The target is a DUF1904 domain-containing protein from Williamsoniiplasma.

Target sequence: MPTITISGIERKRMEDLYQEIDHISEMVNVHPTKLIFLFANDEVFSIEKTIYIQVEWKQRTDKEEIFAKYLKEFFKDDGDTVSVFFTDVNDKLFVNGRRMK

Starting antibody Fv, with VH and VL each numbered sequentially: VH: EVQLQESGPSLVKPSQTLSLTCSVTGDSITDGFWSWIRKFPGNKLEYMGYIVYLDRTRYHPSLKSRISITRDTSKNQYYLQLNSVTTEDTATYYCASYSGAVWGAGTTVTVSS VL: DIVLTQSPATLSVTPGDSVSLSCRASQSVLLSVHWYQQKSHESPRLLIKYASDLESGIPSRFSGSGSGTDFTLSINSVETEDFGMYFCQQRFVFPYTFGGGTKLEIK

Modelled complex:
């Protein structure tokens, strides 16, 4: 299950992004029920107002650039910098006690 | 091969409700994303809305007060309902997959007294 | 709503010519532009996804390019079957919108 954690935005903006879940699903080729969005509800301390985004998924190298660019454009008016970090998850994901592969 | 086919009336009177059916063959609609799109006289296309998993819908803001998109997975059909039509709703109505990869043949609906 | 402006409105060509059709968005839509063909009495047919990704089954003489606000559909060596309407569509944010179309016709 791809997980998208976003820091440095207002809750309303996370809600706005979630309304686009069907487009995101098509873009990254992931069924909408597999996408998890985490609103970090935190403050980001940086000289430039930074929106920090962590994407945890099974490697989708061919989708990283398009998704990172999408997120930058979506949040372009919410901060000075939109940083997106992709983390490849391994086969150690368990859901309801079963290993996912 | 996935196929979509629209059905419904070709003539609707002003103030009535337009009801169309899209029948889908070759795949189940349960996990799919399904759209209604219309083409006005003069080649203007409008993306009316779509329905997806768990009956989630999204509607064009200009239609939000009068549109309803529903589905019946047991019949493998999804539906358009457009209330309070006027002559400005005269168009060819298409059902299509969300991505635009598959379209129905289209059905022309005229709104007239 | 994001407005897509297609130009020219009509393009008259001889089979074998190479052509380019323009689509300009009122604001950035990144790569989220699809291109469709619609021949007389037919449904739209998806040609290009995300500015440049050729849809399965579409001839390689079709190609797409652009990003941001300016997009181009190119047809290398137009064939007689290519005459019809061409529409661009943005899918960056809902409501998804279409351009007004370009008619490709025989000279």
């Amino acid at each position: 299950m791809p997980t998208i954690t976003i820091s440095g935005i207002e809750r309303k903006r996370m809600e706005d992004l979630y309304q686009e879940i069907d487009h995101i699903s098509e873009m990254v080729n992931v069924h909408p029920t597999k996408l998890i969005f985490l609103f970090a509800n935190d403050e980001v301390f940086s000289i430039e107002k930074t929106i920090y985004i962590q994407v945890e998924w099974k490697q989708r190298t061919d989708k990283e650039e398009i998704f990172a660019k999408y997120l930058k454009e979506f949040f372009k008016d919410d901060g000075d910098t939109v940083s997106v970090f992709f983390t490849d998850v391994n086969d150690k994901l368990f859901v309801n006690g079963r290993r996912m592969k | 091969e996935v196929q979509l086919q629209e059905s419904g009336p070709s003539l609707v009177k002003p103030s009535q409700t337009l009801s169309l059916t899209c029948s889908v063959t070759g795949d189940s609609i349960t996990d799919g994303f399904w759209s209604w799109i219309r083409k006005f006289p003069g080649n203007k296309l409008e993306y009316m809305g779509y329905i997806v998993y768990l009956d989630r819908t999204r509607y064009h803001p200009s239609l939000k007060s009068r549109i309803s998109i529903t589905r019946d997975t047991s019949k493998n059909q999804y539906y358009l309902q457009l209330n309070s039509v006027t002559t400005e709703d005269t168009a060819t109505y298409y059902c299509a997959s969300y991505s635009g990869a598959v379209w129905g043949a289209g059905t022309t609906v005229t709104v007239s007294s | 709503d994001i407005v897509l402006t297609q130009s020219p409105a009509t393009l008259s060509v001889t089979p074998g010519d190479s052509v380019s059709l323009s689509c300009r968005a009122s604001q950035s839509v990144l790569l989220s532009v699809h291109w469709y063909q619609q021949k007389s009495h037919e449904s739209p047919r998806l040609l290009i996804k995300y500015a440049s990704d050729l849809e399965s089954g579409i001839p390689s003489r079709f190609s797409g390019s652009g990003s941001g606000t300016d997009f181009t559909l190119s047809i290398n060596s137009v064939e007689t079957e290519d005459f019809g309407m061409y529409f661009c569509q943005q899918r960056f944010v809902f409501p998804y919108t279409f351009g007004g179309g370009t008619k490709l016709e025989i000279k």

Every structure here is computed, and every change in binding is a prediction rather than a measurement.

How does predicted affinity change with VH R56H in CDR-H2 and VL Y96S in CDR-L3? It falls. The edits give up a dependable positive charge and an aromatic ring, but neither the start nor the variant settles into a reliable pose, so contacts cannot explain the decline. The start remains the working design.

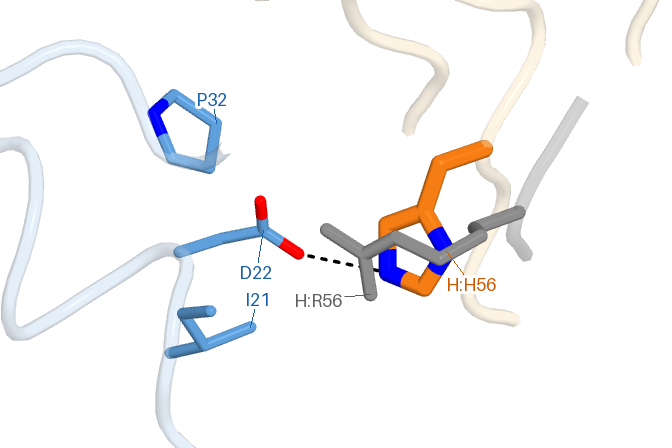
VH R56H near target I21, D22 and P32, with the old side chain gray, the new one orange and target residues blue. The close-ups each come from a single predicted structure, whose polar contacts are dashed; the discussion ignores those that don't recur across predictions.

Are VH Y98I in CDR-H3 and VL Y50A in CDR-L2 likely to harm binding? Yes, they are likely harmful. Both replace tyrosine with a smaller aliphatic side chain, though without a dependable pose we cannot say what either ring was doing.

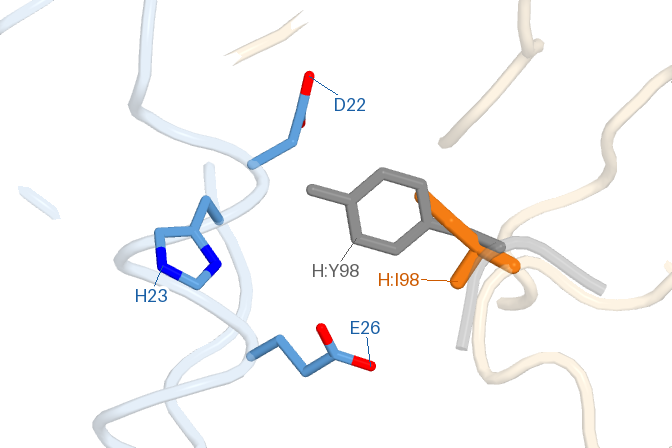
VH Y98I beside target D22, H23 and E26.

Would we expect VH Y98W with VL Y96L to bind less well than the working design? Yes, weaker binding is expected. One ring grows and the other disappears, and the antibody's placement stays too uncertain to tell which matters.

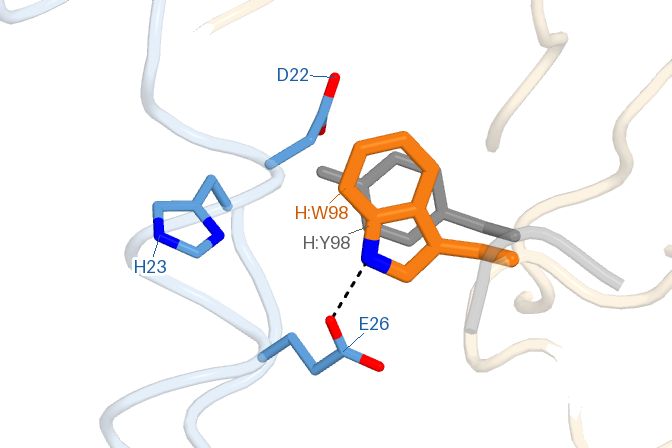
VH Y98W with target D22, H23 and E26.

Do VH R56W and VH Y98H enhance predicted binding? No, they reduce it. CDR-H2 trades charge for bulk, and CDR-H3 takes a smaller, more polar ring. Again there are no trustworthy contacts to interpret, and we keep the start.

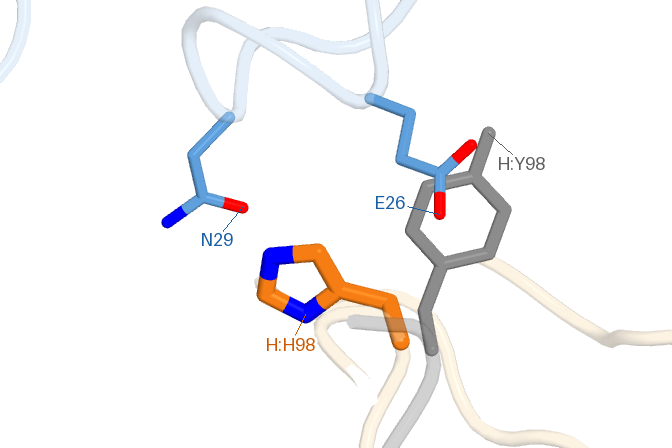
VH Y98H near target E26 and N29, with the old binder laid onto the new pose.

Would passing over VH V52S, VH Y98F, VL L30Y and VL Y96F mean missing a better binder? Yes, this variant is predicted to bind better, and it becomes the working design. A defined pose now emerges. VH F98 lies against target D22, H23 and E26, and VL F96 also meets H23. VL Y30, in CDR-L1, rests on target K69, while VH S52, in CDR-H2, just grazes D22.

Phenylalanine keeps tyrosine's ring without a hydroxyl that needs a partner when buried, which may suit the space around target H23. Since the edits arrive together, none can claim the gain alone.

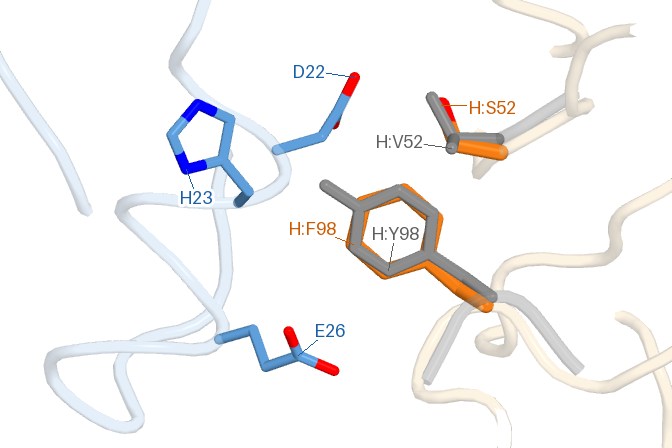
VH Y98F and V52S with target D22, H23 and E26.

Do VH S99Y, VL Y30E, VL F92Y and VL V93M make a weaker binder in the model? Yes, far weaker, and the pose becomes uncertain. In the working design, CDR-L3 residue VL F92 packs against target Y70, E73 and F74, while its backbone hydrogen-bonds to H23 and Y70. VL V93 sits against target E20 and F74, and VH S99, in CDR-H3, only brushes E26. Larger side chains may crowd these sites, and glutamate at VL 30 removes the ring that lay on target K69.

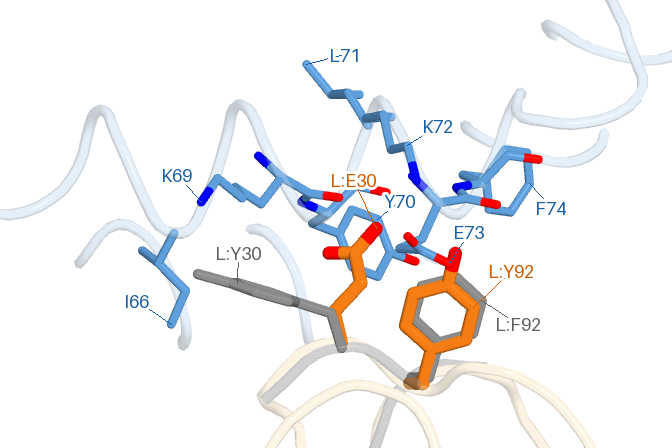
VL F92Y and Y30E near target K69, Y70, E73 and F74, with the variant laid onto the earlier design's pose.

What happens to predicted affinity with VL S28N and VL V93S? It drops sharply, and no reliable pose remains. VL S28, in CDR-L1, was hydrogen-bonded to target E73, and asparagine would put its donor at a different reach. Serine at VL 93 offers less nonpolar surface to target F74 than valine did. Either could contribute.

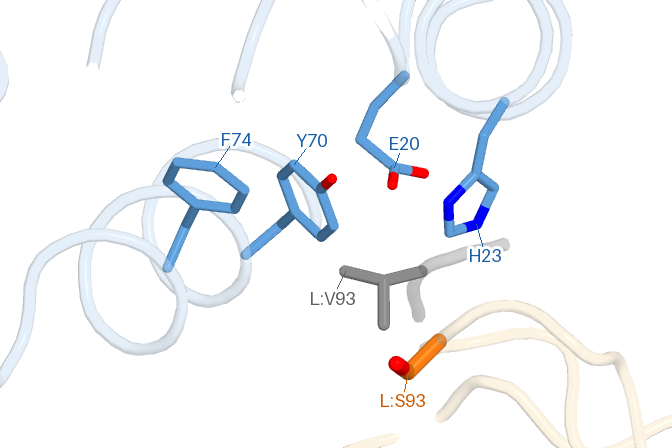
VL V93S with target E20, H23, Y70 and F74.

Is combining VH S52V, VH R58K, VL Y30L and VL D53E likely to hurt binding? Yes, severely, and the antibody loses its defined placement. VH 52 and VL 30 revert to their starting residues, while VL D53, in CDR-L2, had no consistent target contact to lose. VH R58, in CDR-H2, had packed against target Q19, hydrogen-bonded to its side chain and backbone, and formed a salt bridge with E20. Lysine keeps the charge but may be unable to reproduce the network made by arginine's broad guanidinium group.

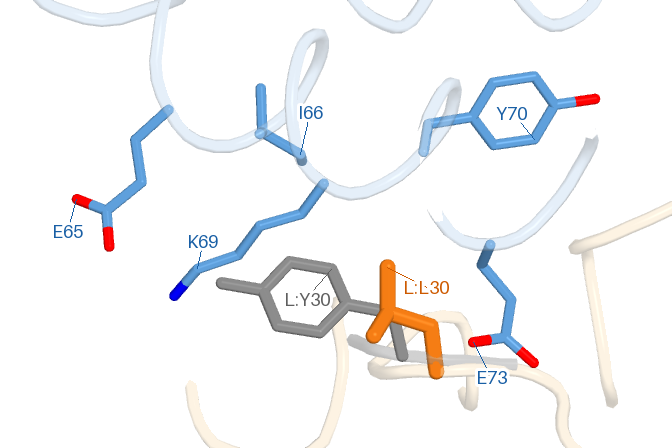
VL Y30L among target E65, I66, K69, Y70 and E73.

Should we anticipate weaker binding from VH L54S with VL L31I? No, we anticipate better binding, and both edits enter the working design. VH 54, in CDR-H2, makes no lasting target contact as either residue. VL 31, in CDR-L1, had none as leucine, but as isoleucine it packs against target I66, and neighbouring VL Y30 now reaches I66 too. This added hydrophobic contact is a plausible source of the gain, although the serine's share is untested.

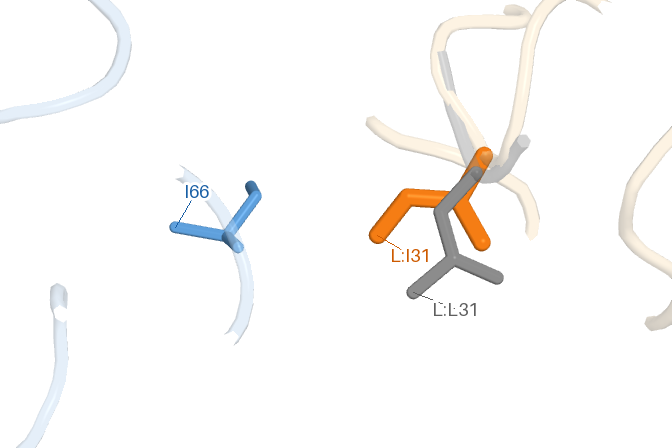
VL L31I beside target I66.

Does pairing VH F33Y with VL S28V strengthen predicted binding? No, it weakens it greatly, leaving the pose unresolved. VH F33, in CDR-H1, lay against target D22 and P32, where an added hydroxyl may not fit. Valine at VL 28 has no hydroxyl to continue serine's hydrogen bond to target E73.

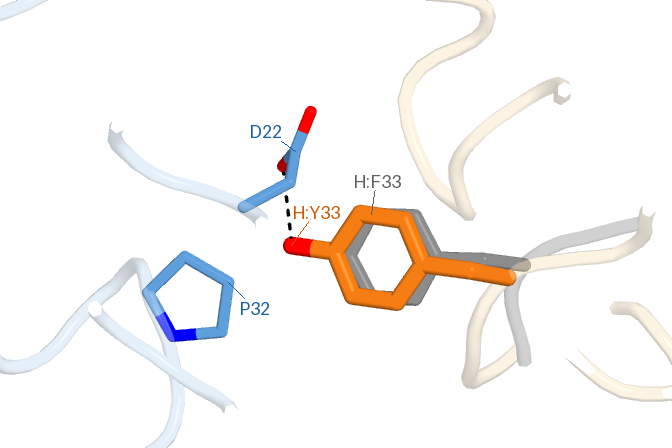
VH F33Y with target D22 and P32.

If we set aside VH R56N with VL F92L, do we lose a better binder? No, predicted binding declines steeply, with no dependable pose. Neutral asparagine cannot keep the salt bridge from VH R56 to target D22. Leucine at VL 92 remains hydrophobic but lacks the flat face that phenylalanine presented to target Y70 and F74.

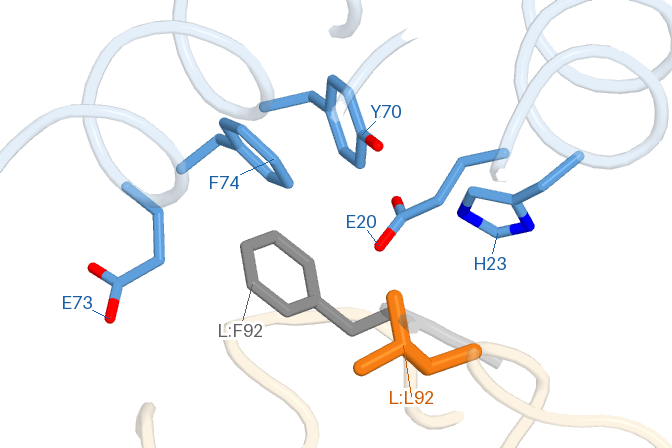
VL F92L among target E20, H23, Y70, E73 and F74.

Are VL S28R and VL F92N predicted to weaken the binder? Yes, by a wide margin, and its position becomes uncertain. Arginine might seem a natural partner for target E73, but it is much longer than the serine that bonded there. Meanwhile, asparagine removes the ring from the target's Y70 and F74 patch, so this trial cannot judge the arginine separately.

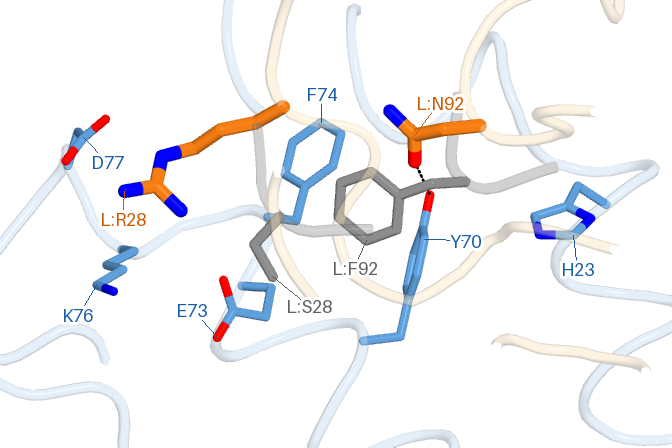
VL F92N and S28R near target H23, Y70, E73 and F74.

Which way does predicted affinity move with VH F33H and VH R58N? Far downward, and the pose is lost. Histidine offers target D22 and P32 a smaller, more polar ring than phenylalanine. Asparagine is short and uncharged, so it gives up the salt bridge to target E20 and probably cannot reach the Q19 backbone as arginine did.

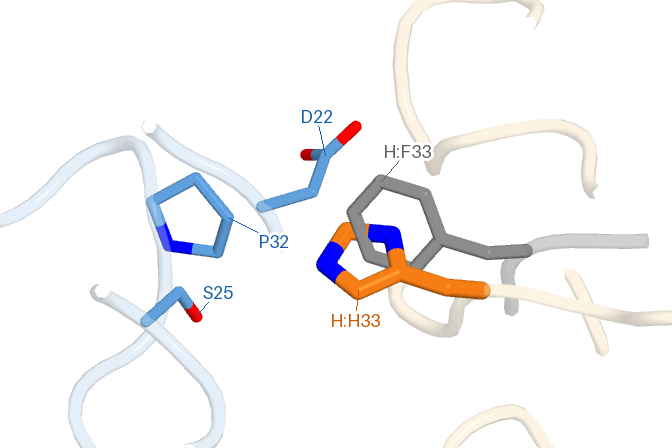
VH F33H with target D22, S25 and P32.

Is binding likely to suffer from VH Y50R, VH R56E, VH F98K and VL Y30D? Yes, badly, and no clear pose survives. VH Y50, in CDR-H2, both packed against and hydrogen-bonded to target D22, which the glutamate at VH 56 would likely repel where arginine attracted it. VH F98 covered target D22, H23 and E26, and VL Y30 lay along I66, K69 and E73. Even beside charged target residues, fitted rings may be worth more than new charges.

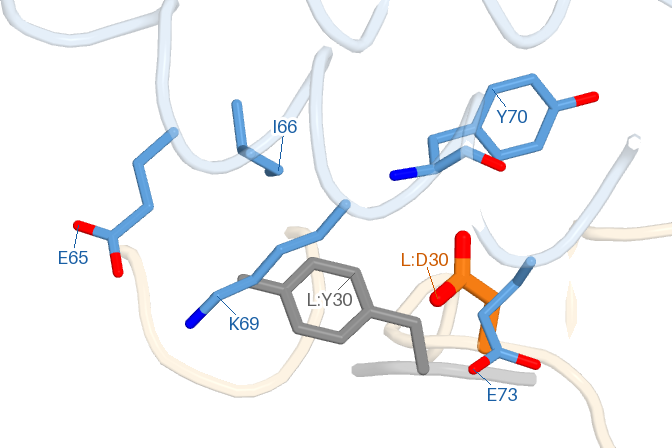
VL Y30D among target E65, I66, K69, Y70 and E73.

Would VH R58F with VL F92Y be expected to bind less well than the working design? Yes, much less well, again without a settled pose. Phenylalanine at VH 58 can supply neither the hydrogen bond to target Q19 nor the salt bridge to E20. Tyrosine at VL 92 has now appeared in two poor variants, hinting that its hydroxyl is unwelcome near target Y70 and F74, but it has never been tried alone.

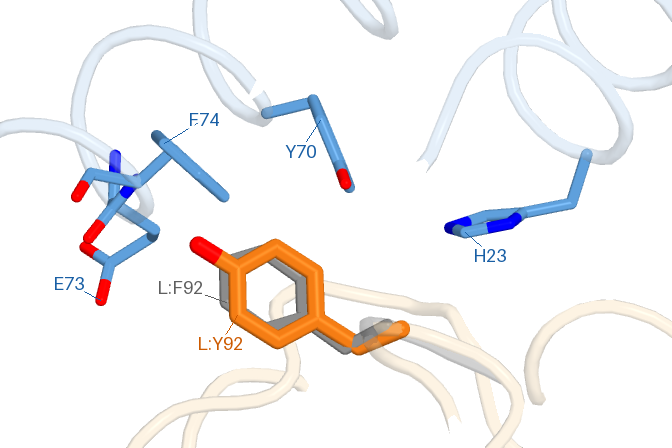
VL F92Y near target H23, Y70, E73 and F74, with the variant laid onto the earlier design's pose.

Do VH Y53F and VL D53E improve predicted binding? Yes, they do, and the working design takes both. VH 53, in CDR-H2, packs against target H31, P32 and T33 with or without its hydroxyl, and VL 53 still has no regular target contact. What is new is a hydrogen bond from VH D31, in CDR-H1, to the target's loop residue H31. A small shift in fit may allow it, but the contacts do not reveal which edit is responsible.

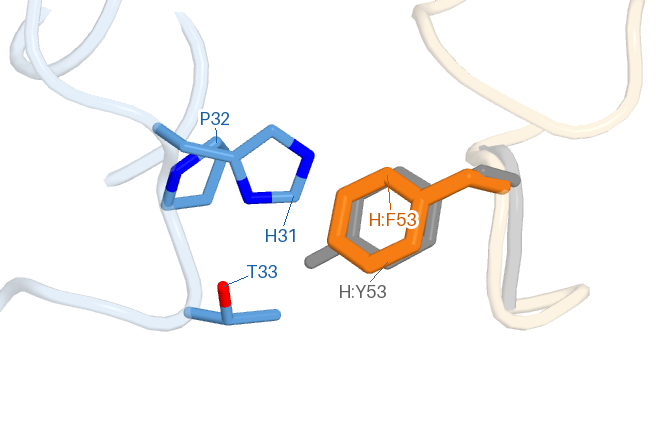
VH Y53F against target H31, P32 and T33.

Would leaving out VH R56I, VH S99K, VL R91N and VL V93E cost us a better binder? No, predicted binding is far poorer and the pose unreliable. The edits remove the arginines behind the salt bridges from VH 56 to target D22 and from VL 91, in CDR-L3, to E26. Glutamate at VL 93 also puts a negative charge where valine touched target E20 and F74. Lysine at VH 99, near target E26, evidently does not make up the difference.

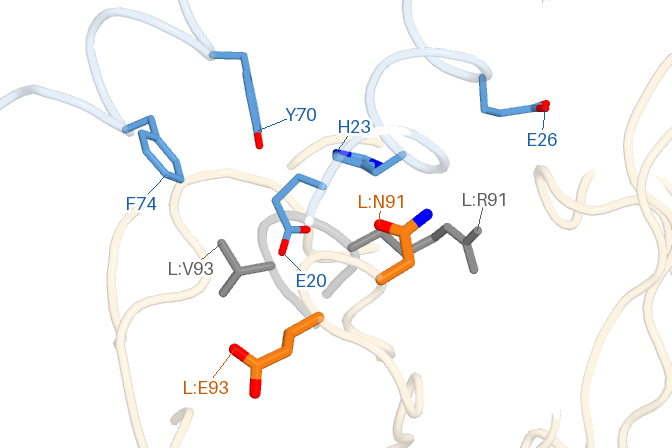
VL V93E and R91N with target E20, H23, E26, Y70 and F74.

Do VL S32H and VL R91K yield a weaker binder in the model? Yes, a much weaker one. In CDR-L1, serine at VL 32 only skimmed target M27 and Y70, whereas histidine packs against H23 and Y70. Yet lysine at VL 91 holds no steady contact, losing both the salt bridge to target E26 and the backbone hydrogen bond to H23. The hydrogen bonds from VH D31 to target H31 and from VH R58 to Q19 also vanish. Either edit may have shifted the whole interface, and the new packing does not appear to compensate.

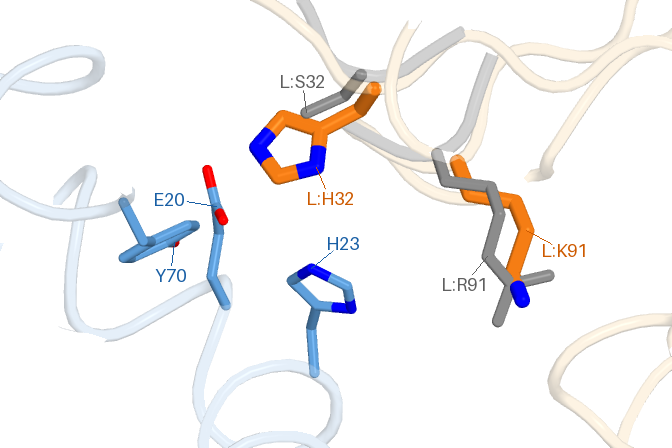
VL S32H and R91K near target E20, H23 and Y70, with the old binder laid onto the new pose.

The best design overall therefore carries VH V52S, Y53F, L54S and Y98F with VL L30Y, L31I, D53E and Y96F. It is predicted to bind far better than the start, with moderate confidence in the modelled interface.

Its sequence: VH: EVQLQESGPSLVKPSQTLSLTCSVTGDSITDGFWSWIRKFPGNKLEYMGYISFSDRTRYHPSLKSRISITRDTSKNQYYLQLNSVTTEDTATYYCASFSGAVWGAGTTVTVSS VL: DIVLTQSPATLSVTPGDSVSLSCRASQSVYISVHWYQQKSHESPRLLIKYASELESGIPSRFSGSGSGTDFTLSINSVETEDFGMYFCQQRFVFPFTFGGGTKLEIK

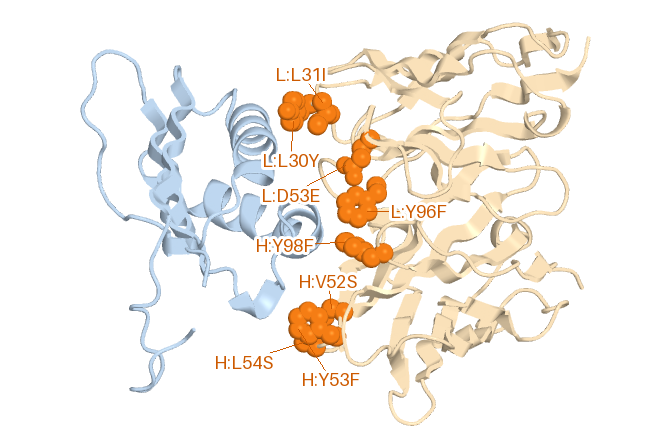
The final complex, with the target pale blue, the binder pale orange and side chains that differ from the start as orange spheres.

So what does this target want from a binder? Along its acidic helix, the predictions favor arginines: VH R58 for target Q19 and E20, VH R56 for D22, and VL R91 for E26. They favor aromatic rings alongside, with VH F33 and Y50 on target D22, VH F98 and VL F96 on H23, and VH F53 on H31 to T33, where VH D31 adds a hydrogen bond.

On the target helix running from I66 to F74, they favor nonpolar packing from VL Y30, I31, F92 and V93, with a small hydrogen-bond donor, VL S28, for E73. The CDR-L3 backbone also takes part, bonding to target E20, H23 and Y70.

Because edits always came in groups, these preferences are inferences. Still, the predictions argue against replacing those arginines, even with lysine, against exchanging the packed rings for charged or smaller side chains, and against adding hydroxyls to VH F33 or VL F92. They favor modest refinements of shape that leave the salt bridges and hydrogen bonds intact.